A site rich in proline, alanine and other nonpolar residues poses a chemical problem: its side chains offer few hydrogen bonds, so a binder must rely on shape, exposed backbone and scattered charges. Ribosome maturation factor RimM presents such a site, built from strands and loops and dotted with acidic residues.

Target sequence: MAEVLVGRIGRPHGIRGEVTVEVRTDDPQARFAAGSVLFTDPAAAGPLRVEGSRMSGQIRLVAFAGVSDRDGAEALRGLRLLVDTDDLPQSQDPDEYYDHQLIGLTVRDRSGAVLGEITDVLHPPAAPVLQVGTEAGEVLVPFVAAIVPEVDVAGGFCVVDPPEGMFSPQADPDDAPDAADPG

Starting binder sequence: RVPRYLSRMSKEERREYIKKLLEEIKNGKGYEYFLKRARFYEKWIKKLDLSEEEKFYRLAALLEAFIELIKRR

A model of the two together, with the target as the first chain:
């Protein structure tokens, strides 16, 4: 059973048992949702059940079941919060594919239009990056679900949902309009 | 998994790291093409529904990949 660090409890906030949490996860809204059960280090201090979480400016505040005053919140200071990896949602995980499975896949947009073909997979320290050969040259695509929502190795293709201009190497990002109204 | 030296960066250190990677791209042959792509990706990643930390990792990875491609020339 593997556990992943998702945060560290900081100081009490207010008098009703909320604590600050130093966030160590890329999905804090899901990890600190009400009802979540978080393990602790040291393990004897937990598990803790989240009753609520909110942002106050840039600070994540969390309330835990049974912790309703400042003394209770202070007792939690310094605890490391962990989740069991078995409890994490399944997602498109780039580690689920060998490079040779990806190289050669046709890259399509959501409409089914062919954009190019994966020619290589690069492995910089922070995340994998797909190298896509197109008629206009090489395009780099970060291998993340927001950009590559579907991979079908058996079908020989993947689907990308790129922002405007990503597959237009002549596009000037300083001149490109924000076609979607970002609001 | 993200290396600890990246995951421990402050917001200011992340900004300086990206700036360093962009400067390294400037020193490579063909840098104008890569810098144009880098600025485009920076704007694009900013719009993604990802945490600020995850956006940094994706941009850093992309810039590091550009540097690798420049070195192969």
């Amino acid at each position: 059973m593997a556990e992943v660090l998702v945060g560290r409890i900081g100081r009490p906030h207010g008098i009703r048992g909320e604590v600050t949490v130093e966030v160590r996860t890329d999905d804090p809204q899901a990890r600190f949702a009400a009802g979540s059960v978080l393990f602790t280090d040291p393990a004897a201090a937990g598990p803790l059940r989240v009753e609520g979480s909110r942002m106050s400016g840039q600070i994540r505040l969390v309330a835990f079941a049974g912790v309703s005053d400042r003394d209770g919140a202070e007792a939690l200071r310094g605890l490391r919060l962990l989740v069991d990896t078995d409890d994490l949602p399944q997602s498109q995980d780039p580690d689920e594919y060998y490079d040779h499975q990806l190289i050669g896949l046709t890259v399509r947009d959501r409409s089914g239009a062919v954009l190019g073909e994966i020619t290589d997979v690069l492995h910089p320290p922070a995340a994998p990056v797909l190298q896509v050969g197109t008629e206009a040259g090489e395009v780099l695509v970060p291998f993340v679900a927001a950009i590559v929502p579907e991979v079908d190795v058996a079908g020989g293709f993947c689907v990308v949902d790129p922002p405007e201009g990503m597959f237009s190497p002549q596009a000037d990002p300083d001149d490109a309009p924000d076609a979607a109204d970002p609001g | 998994r993200v290396p600890r030296y990246l995951s421990r960066m402050s917001k200011e250190e992340r900004r300086e790291y990206i700036k360093k990677l962009l400067e390294e791209i400037k020193n490579g042959k063909g840098y104008e093409y890569f810098l144009k792509r880098a600025r485009f990706y920076e704007k694009w990643i900013k719009k993604l529904d990802l945490s600020e930390e995850e956006k940094f990792y994706r941009l850093a990875a992309l810039l590091e990949a550009f540097i690798e491609l420049i070195k192969r020339r």

The binder is a helical protein of 73 residues. Each trial mutates the incumbent, the best design so far, and is judged against it. All structures and outcomes are computational predictions, and none comes from a laboratory measurement.

## Trial 1: Position 66

The first mutation is phenylalanine 66 to glycine, in the binder's fourth helix, where the ring rests on target Leu140. The change is predicted to be beneficial, and the variant becomes the incumbent. Gly66 hardly reaches Leu140, but binder Trp44 gains a hydrogen bond to the backbone of target Glu164, while binder Tyr41 loses one to Leu140. Removing the ring may let the helices settle differently.

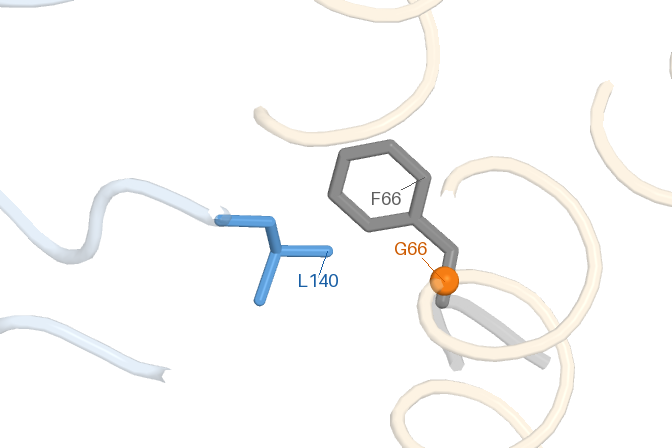
Phenylalanine 66 to glycine beside target Leu140, with the old side chain gray, the new residue orange and the target blue. Throughout, dashed lines are the polar contacts of just the one model drawn; the discussion ignores those that don't recur across predictions.

## Trial 2: Positions 2, 44 and 48

This trial combines valine 2 to proline, tryptophan 44 to alanine and leucine 48 to phenylalanine. Loop residues Val2 and Leu48 respectively graze target Pro125 and Ala126 and lie against Ile147. Trp44, in the third helix, covers target Pro163, Gly165 and Met166.

The combination is predicted to be deleterious. Pro2 and Phe48 keep the old contacts, whereas Ala44 retains only Pro163. Any of the three mutations could be responsible.

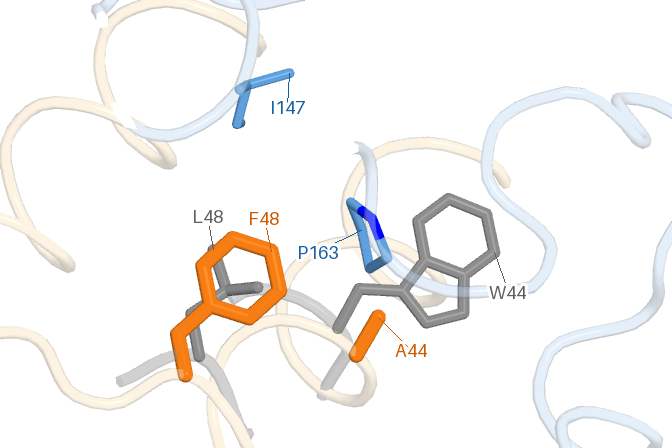
Tryptophan 44 to alanine and leucine 48 to phenylalanine near target Ile147 and Pro163, with the old binder overlaid on the new pose.

## Trial 3: Positions 5 and 48

Tyrosine 5 to glutamate, at a first-helix position that brushes target Pro125, accompanies leucine 48 to phenylalanine, beside target Ile147. The predicted effect is strongly deleterious. Glu5 has no stable partner, and Phe48 meets target Arg24, Thr25 and Asp26 as the binder shifts. The ring may fit poorly where leucine sat, although the new charge could also matter.

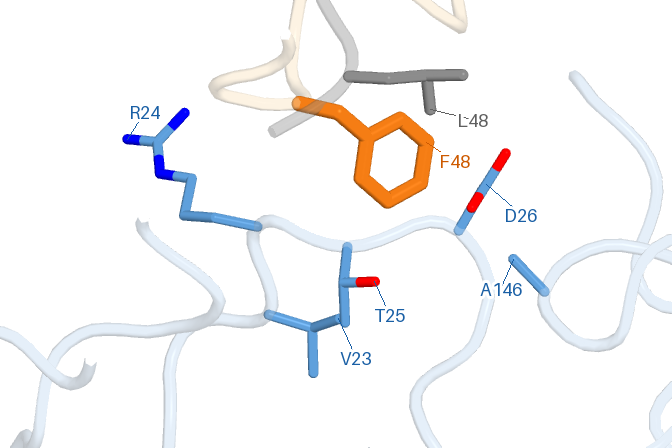
Leucine 48 to phenylalanine, overlaid in the new pose near target Arg24, Thr25 and Asp26.

## Trial 4: Positions 60, 64 and 69

The fourth helix receives alanine 60 to valine, glutamate 64 to tryptophan and leucine 69 to arginine. Ala60 skims target Ala126, while Glu64 hydrogen bonds to that residue's backbone and lies along Pro124 and Pro125. Leu69 contacts target Leu122, Gln131 and Leu140.

Together they are predicted to be deleterious. In a shifted pose, Val60 makes no lasting contact, Trp64 keeps the prolines but lacks the hydrogen bond, and Arg69 trades its packing for a salt bridge with target Glu138. The new ion pair may not repay these losses.

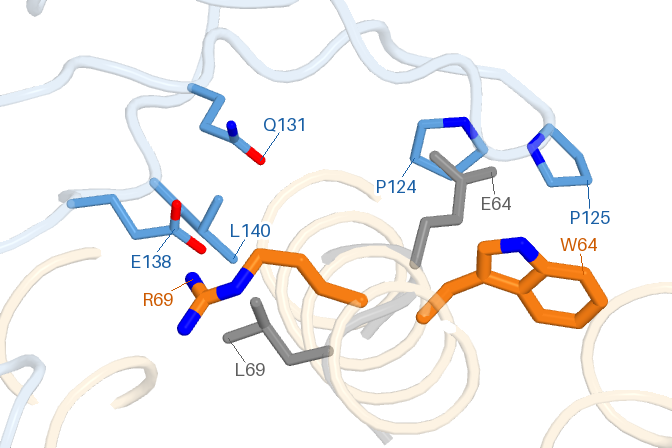
Leucine 69 to arginine and glutamate 64 to tryptophan, overlaid in the new pose with target Pro124, Pro125, Gln131, Glu138 and Leu140.

## Trial 5: Positions 44, 58 and 64

Next come tryptophan 44 to valine, arginine 58 to valine and glutamate 64 to leucine. The old residues hydrogen bond to the target backbone at Glu164, Phe143 and Ala126, respectively. Arg58, in the fourth helix, also lies across target Ala127, Pro142 and Val144.

This set is predicted to be deleterious. The binder moves, with Val44 preserving the tryptophan's packing partners, Val58 keeping only Pro142 and Leu64 just grazing the prolines. Aliphatic side chains cannot supply the three hydrogen bonds, a plausible collective cost.

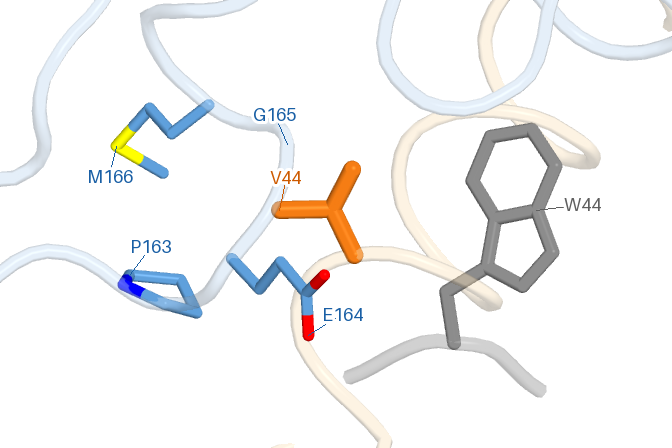
Tryptophan 44 to valine, overlaid in the new pose with target Pro163 through Met166.

## Trial 6: Positions 40 and 66

Phenylalanine 40 to tyrosine is paired with glycine 66 to leucine. Phe40, in the third helix, rests against target Pro173 and Ala176, and Gly66 lightly touches target Leu140.

The pair is predicted to be beneficial, and both mutations enter the incumbent. Tyr40 keeps Pro173, and Leu66 still scarcely reaches Leu140. As the binder repositions, its Arg37 exchanges a hydrogen bond to target Met166 for a salt bridge with Glu138. That rearrangement may explain the gain, which cannot be assigned to either mutation alone.

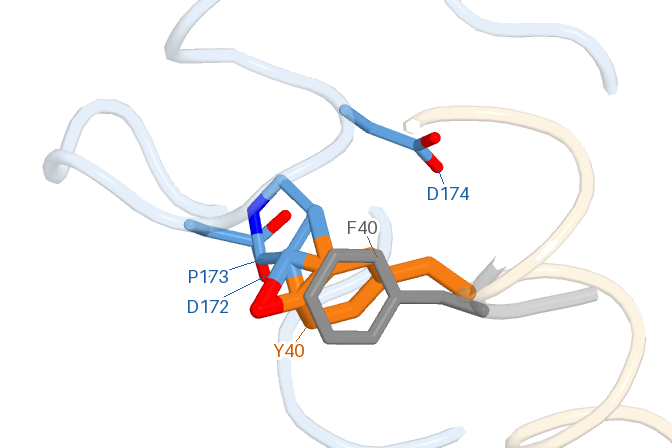
Phenylalanine 40 to tyrosine, overlaid in the new pose with target Asp172, Pro173 and Asp174.

## Trial 7: Position 48

Leucine 48 to phenylalanine is now made alone, at the contact with target Ile147. It is predicted to be strongly deleterious. Phe48 finds no steady partner, the pose changes, and binder Arg37, Trp44 and Arg58 each lose a polar interaction. A flat, rigid ring apparently cannot substitute for the smaller, branched leucine.

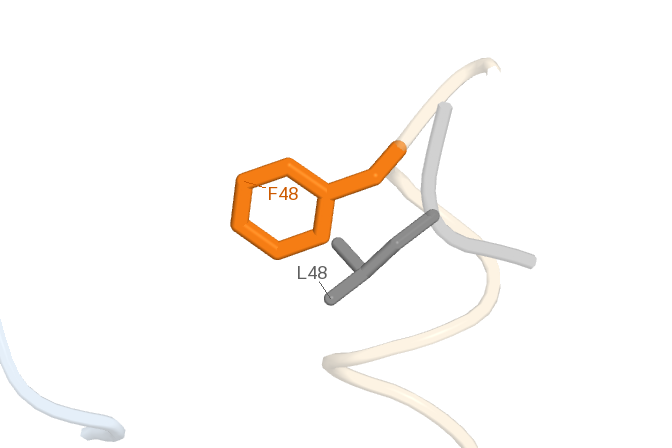
Leucine 48 to phenylalanine, overlaid in the new pose, with no target residue near enough to draw.

## Trial 8: Positions 49 and 64

The mutations are aspartate 49 to isoleucine and glutamate 64 to isoleucine. Loop residue Asp49 has no regular target contact, whereas Glu64 engages target Pro124, Pro125 and Ala126.

The result is predicted to be strongly deleterious. The variant cannot be placed reliably on RimM, so there are no new contacts to interpret. Loss of the glutamate's hydrogen bond would fit trials 4 and 5, but the loop mutation may contribute.

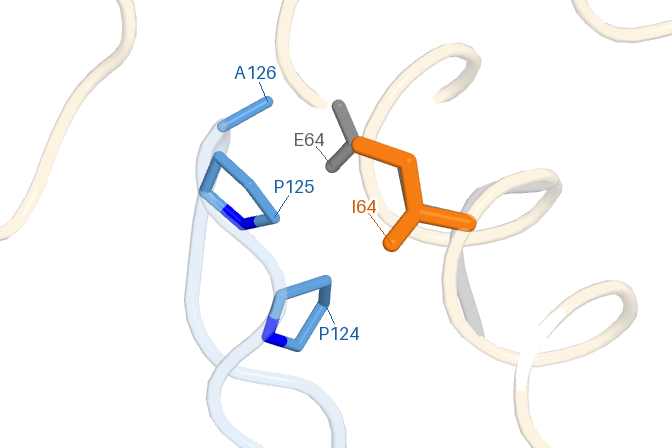
Glutamate 64 to isoleucine, with the variant placed on the earlier pose beside target Pro124, Pro125 and Ala126.

## Trial 9: Positions 40, 48 and 59

Tyrosine 40 to glutamate joins leucine 48 to phenylalanine and leucine 59 to isoleucine. Tyr40 touches target Pro173 and Leu48 touches Ile147, while Leu59, in the fourth helix, has no consistent partner.

A deleterious effect is predicted. In the altered pose, Glu40 only brushes target Gln170, Ile59 remains unengaged, and Phe48 reaches target Ala146, Ile147 and Pro163. This wider packing may fail to offset the lost tyrosine contact and the broken salt bridge from binder Arg37.

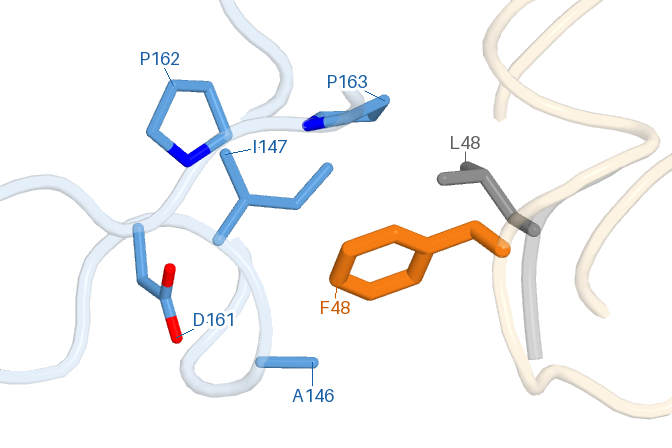
Leucine 48 to phenylalanine, overlaid in the new pose near target Ala146, Ile147 and Pro163.

## Trial 10: Position 51

Serine 51 to aspartate alters a loop residue with no persistent target contact. The mutation is predicted to be neutral and is not kept. Asp51 is likewise unengaged, which probably explains why its charge is tolerated.

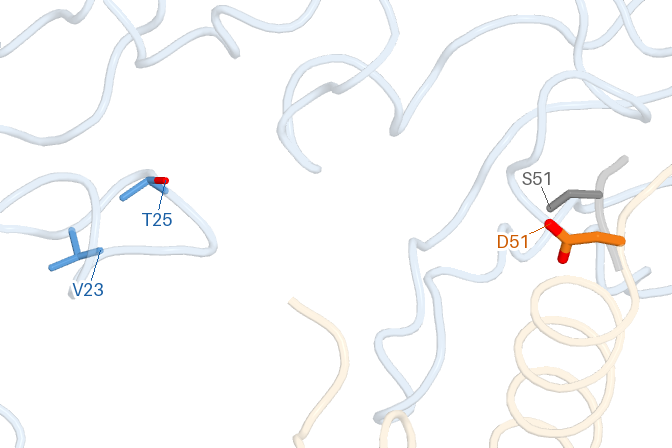
Serine 51 to aspartate, with target Val23 and Thr25.

## Trial 11: Position 2

Valine 2 to proline is tested by itself, at a residue that only grazes target Ala126. The prediction is strongly deleterious. Pro2 loses that touch, the binder shifts, and its Arg37 parts from target Glu138. So slight a local contact explains little; proline may instead restrict the terminal backbone unfavorably.

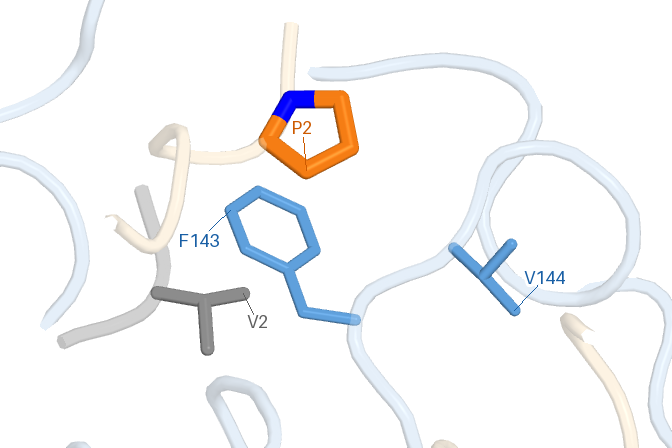
Valine 2 to proline, overlaid in the new pose with target Phe143 and Val144.

## Trial 12: Position 57

Tyrosine 57 to leucine replaces a fourth-helix ring that skims target Ala126 and Ala127. This is predicted to be neutral, so the incumbent stands. Leu57 makes the same light contacts, suggesting that the ring and hydroxyl add little.

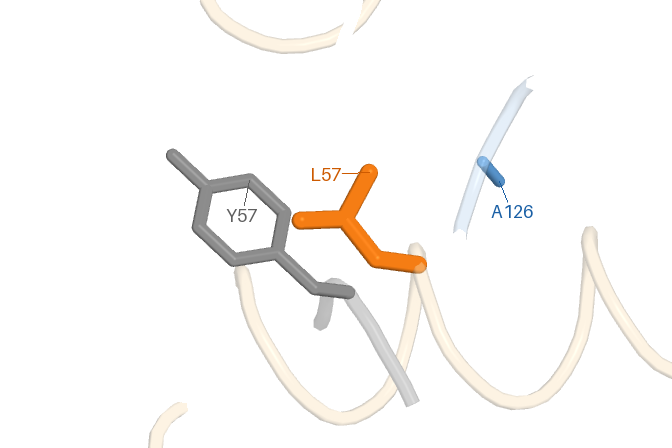
Tyrosine 57 to leucine beside target Ala126.

## Trial 13: Positions 57 and 58

Tyrosine 57 to leucine returns with arginine 58 to glycine. Beside the lightly engaged Tyr57, Arg58 contacts target Ala127 and Val144 and hydrogen bonds to the Phe143 backbone.

The pair is predicted to be strongly deleterious. The pose changes, leaving Leu57 just touching target Ala126 and Gly58 just touching Pro142. Since Leu57 alone is neutral, the likely cause is the loss of arginine's reach and hydrogen bond.

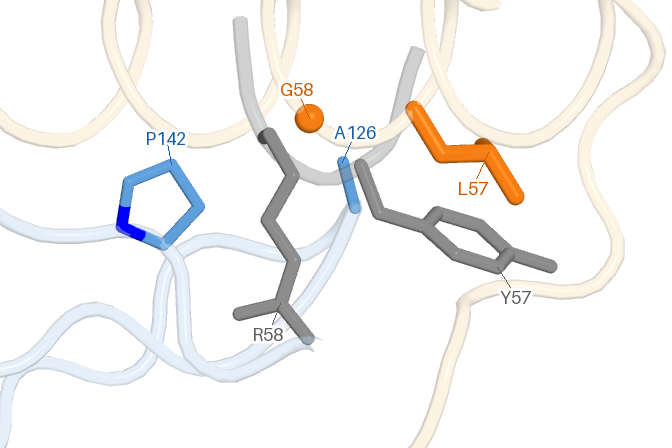
Arginine 58 to glycine and tyrosine 57 to leucine, overlaid in the new pose with target Ala126 and Pro142.

## Trial 14: Positions 40, 48 and 57

This variant carries tyrosine 40 to glutamate, leucine 48 to phenylalanine and tyrosine 57 to leucine. The old residues meet target Pro173, Ile147 and, faintly, Ala126 and Ala127, respectively.

It is predicted to be deleterious. Phe48 lies against target Ile147 and Pro163, but Glu40 has no stable contact, and the displaced binder loses its Arg37 salt bridge. Glutamate may be unwelcome beside the acidic loop around Pro173, though its effect is not isolated.

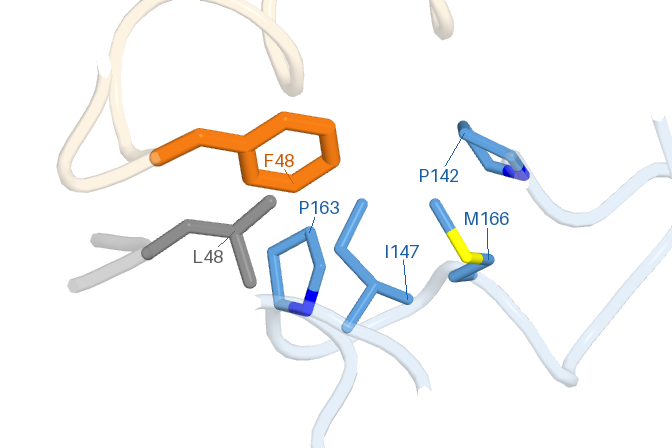
Leucine 48 to phenylalanine, with target Pro142, Ile147, Pro163 and Met166.

## Trial 15: Position 58

Arginine 58 to serine changes only the residue that spans target Ala127, Phe143 and Val144. It is predicted to be strongly deleterious. The binder shifts, and Ser58 contacts just target Pro142, as valine and glycine did. Serine can donate a hydrogen bond but is probably too short to make this one.

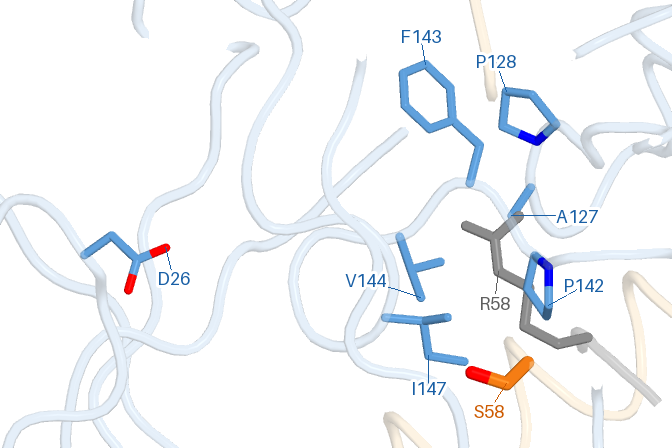
Arginine 58 to serine, overlaid in the new pose near target Ala127, Pro142, Phe143 and Val144.

## Trial 16: Positions 3, 44 and 57

Proline 3 to serine is combined with tryptophan 44 to alanine and tyrosine 57 to leucine. Pro3, in the terminal loop, rests on target Pro125; Trp44 engages target Pro163 through Met166; Tyr57 brushes target Ala126 and Ala127.

The combination is predicted to be beneficial, and all three mutations are kept. In the new pose, Ser3 forms a backbone-to-backbone hydrogen bond with target Ala126, possibly helped by the amide hydrogen that proline lacks, and binder Arg1 pairs with target Asp93. Ala44 retains only Pro163, but binder Tyr40 now bonds to the Glu164 backbone, perhaps using the vacated space. Leu57 stays peripheral. Ala44 also appears in the deleterious trial 2, so the credit belongs to the set.

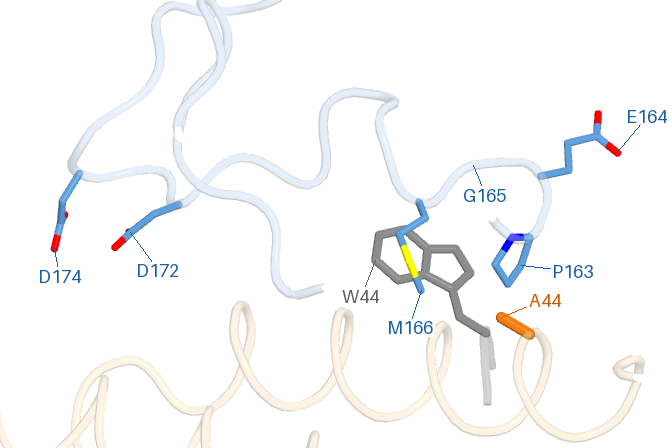
Tryptophan 44 to alanine, with target Pro163 through Met166, Asp172 and Asp174.

The best design overall comes from trial 16 and is predicted to be far better than the start, from which it differs by Ser3, Tyr40, Ala44, Leu57 and Leu66.

Final binder sequence: RVSRYLSRMSKEERREYIKKLLEEIKNGKGYEYFLKRARYYEKAIKKLDLSEEEKFLRLAALLEALIELIKRR

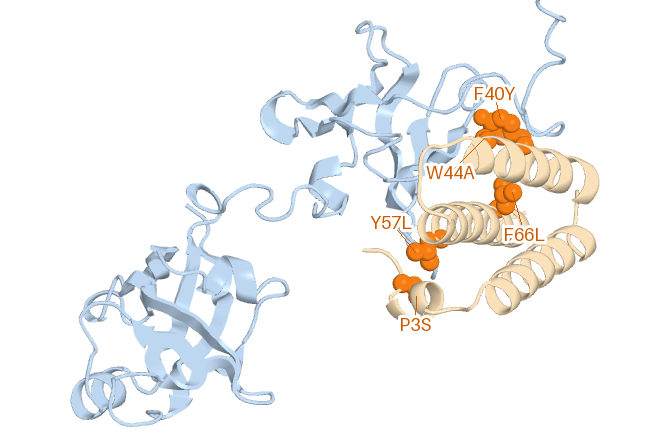
The final complex, with RimM pale blue, the binder pale orange and side chains that differ from the start as orange spheres.

The predictions favor a binder that combines nonpolar packing with hydrogen bonds to RimM's loop backbones. The clearest preferences are for the long arginine at position 58, reaching target Phe143, and leucine at 48, against target Ile147. Glutamate at 64, bonded to target Ala126, and tyrosine at 40, bonded to target Glu164 and Met166, are supported only by combined mutations, as are serine at 3 and alanine at 44. In the final model, binder Ala61 and Leu62 add nonpolar packing, Tyr33 lies along target Gln170 through Pro173, and Arg1 and Arg73 pair with acidic target residues.

Binder positions 51 and 57 appear tolerant of the changes tried. The predictions disfavor short side chains at 58, phenylalanine at 48 and proline at 2 and, less certainly, nonpolar residues at 64 and glutamate at 40.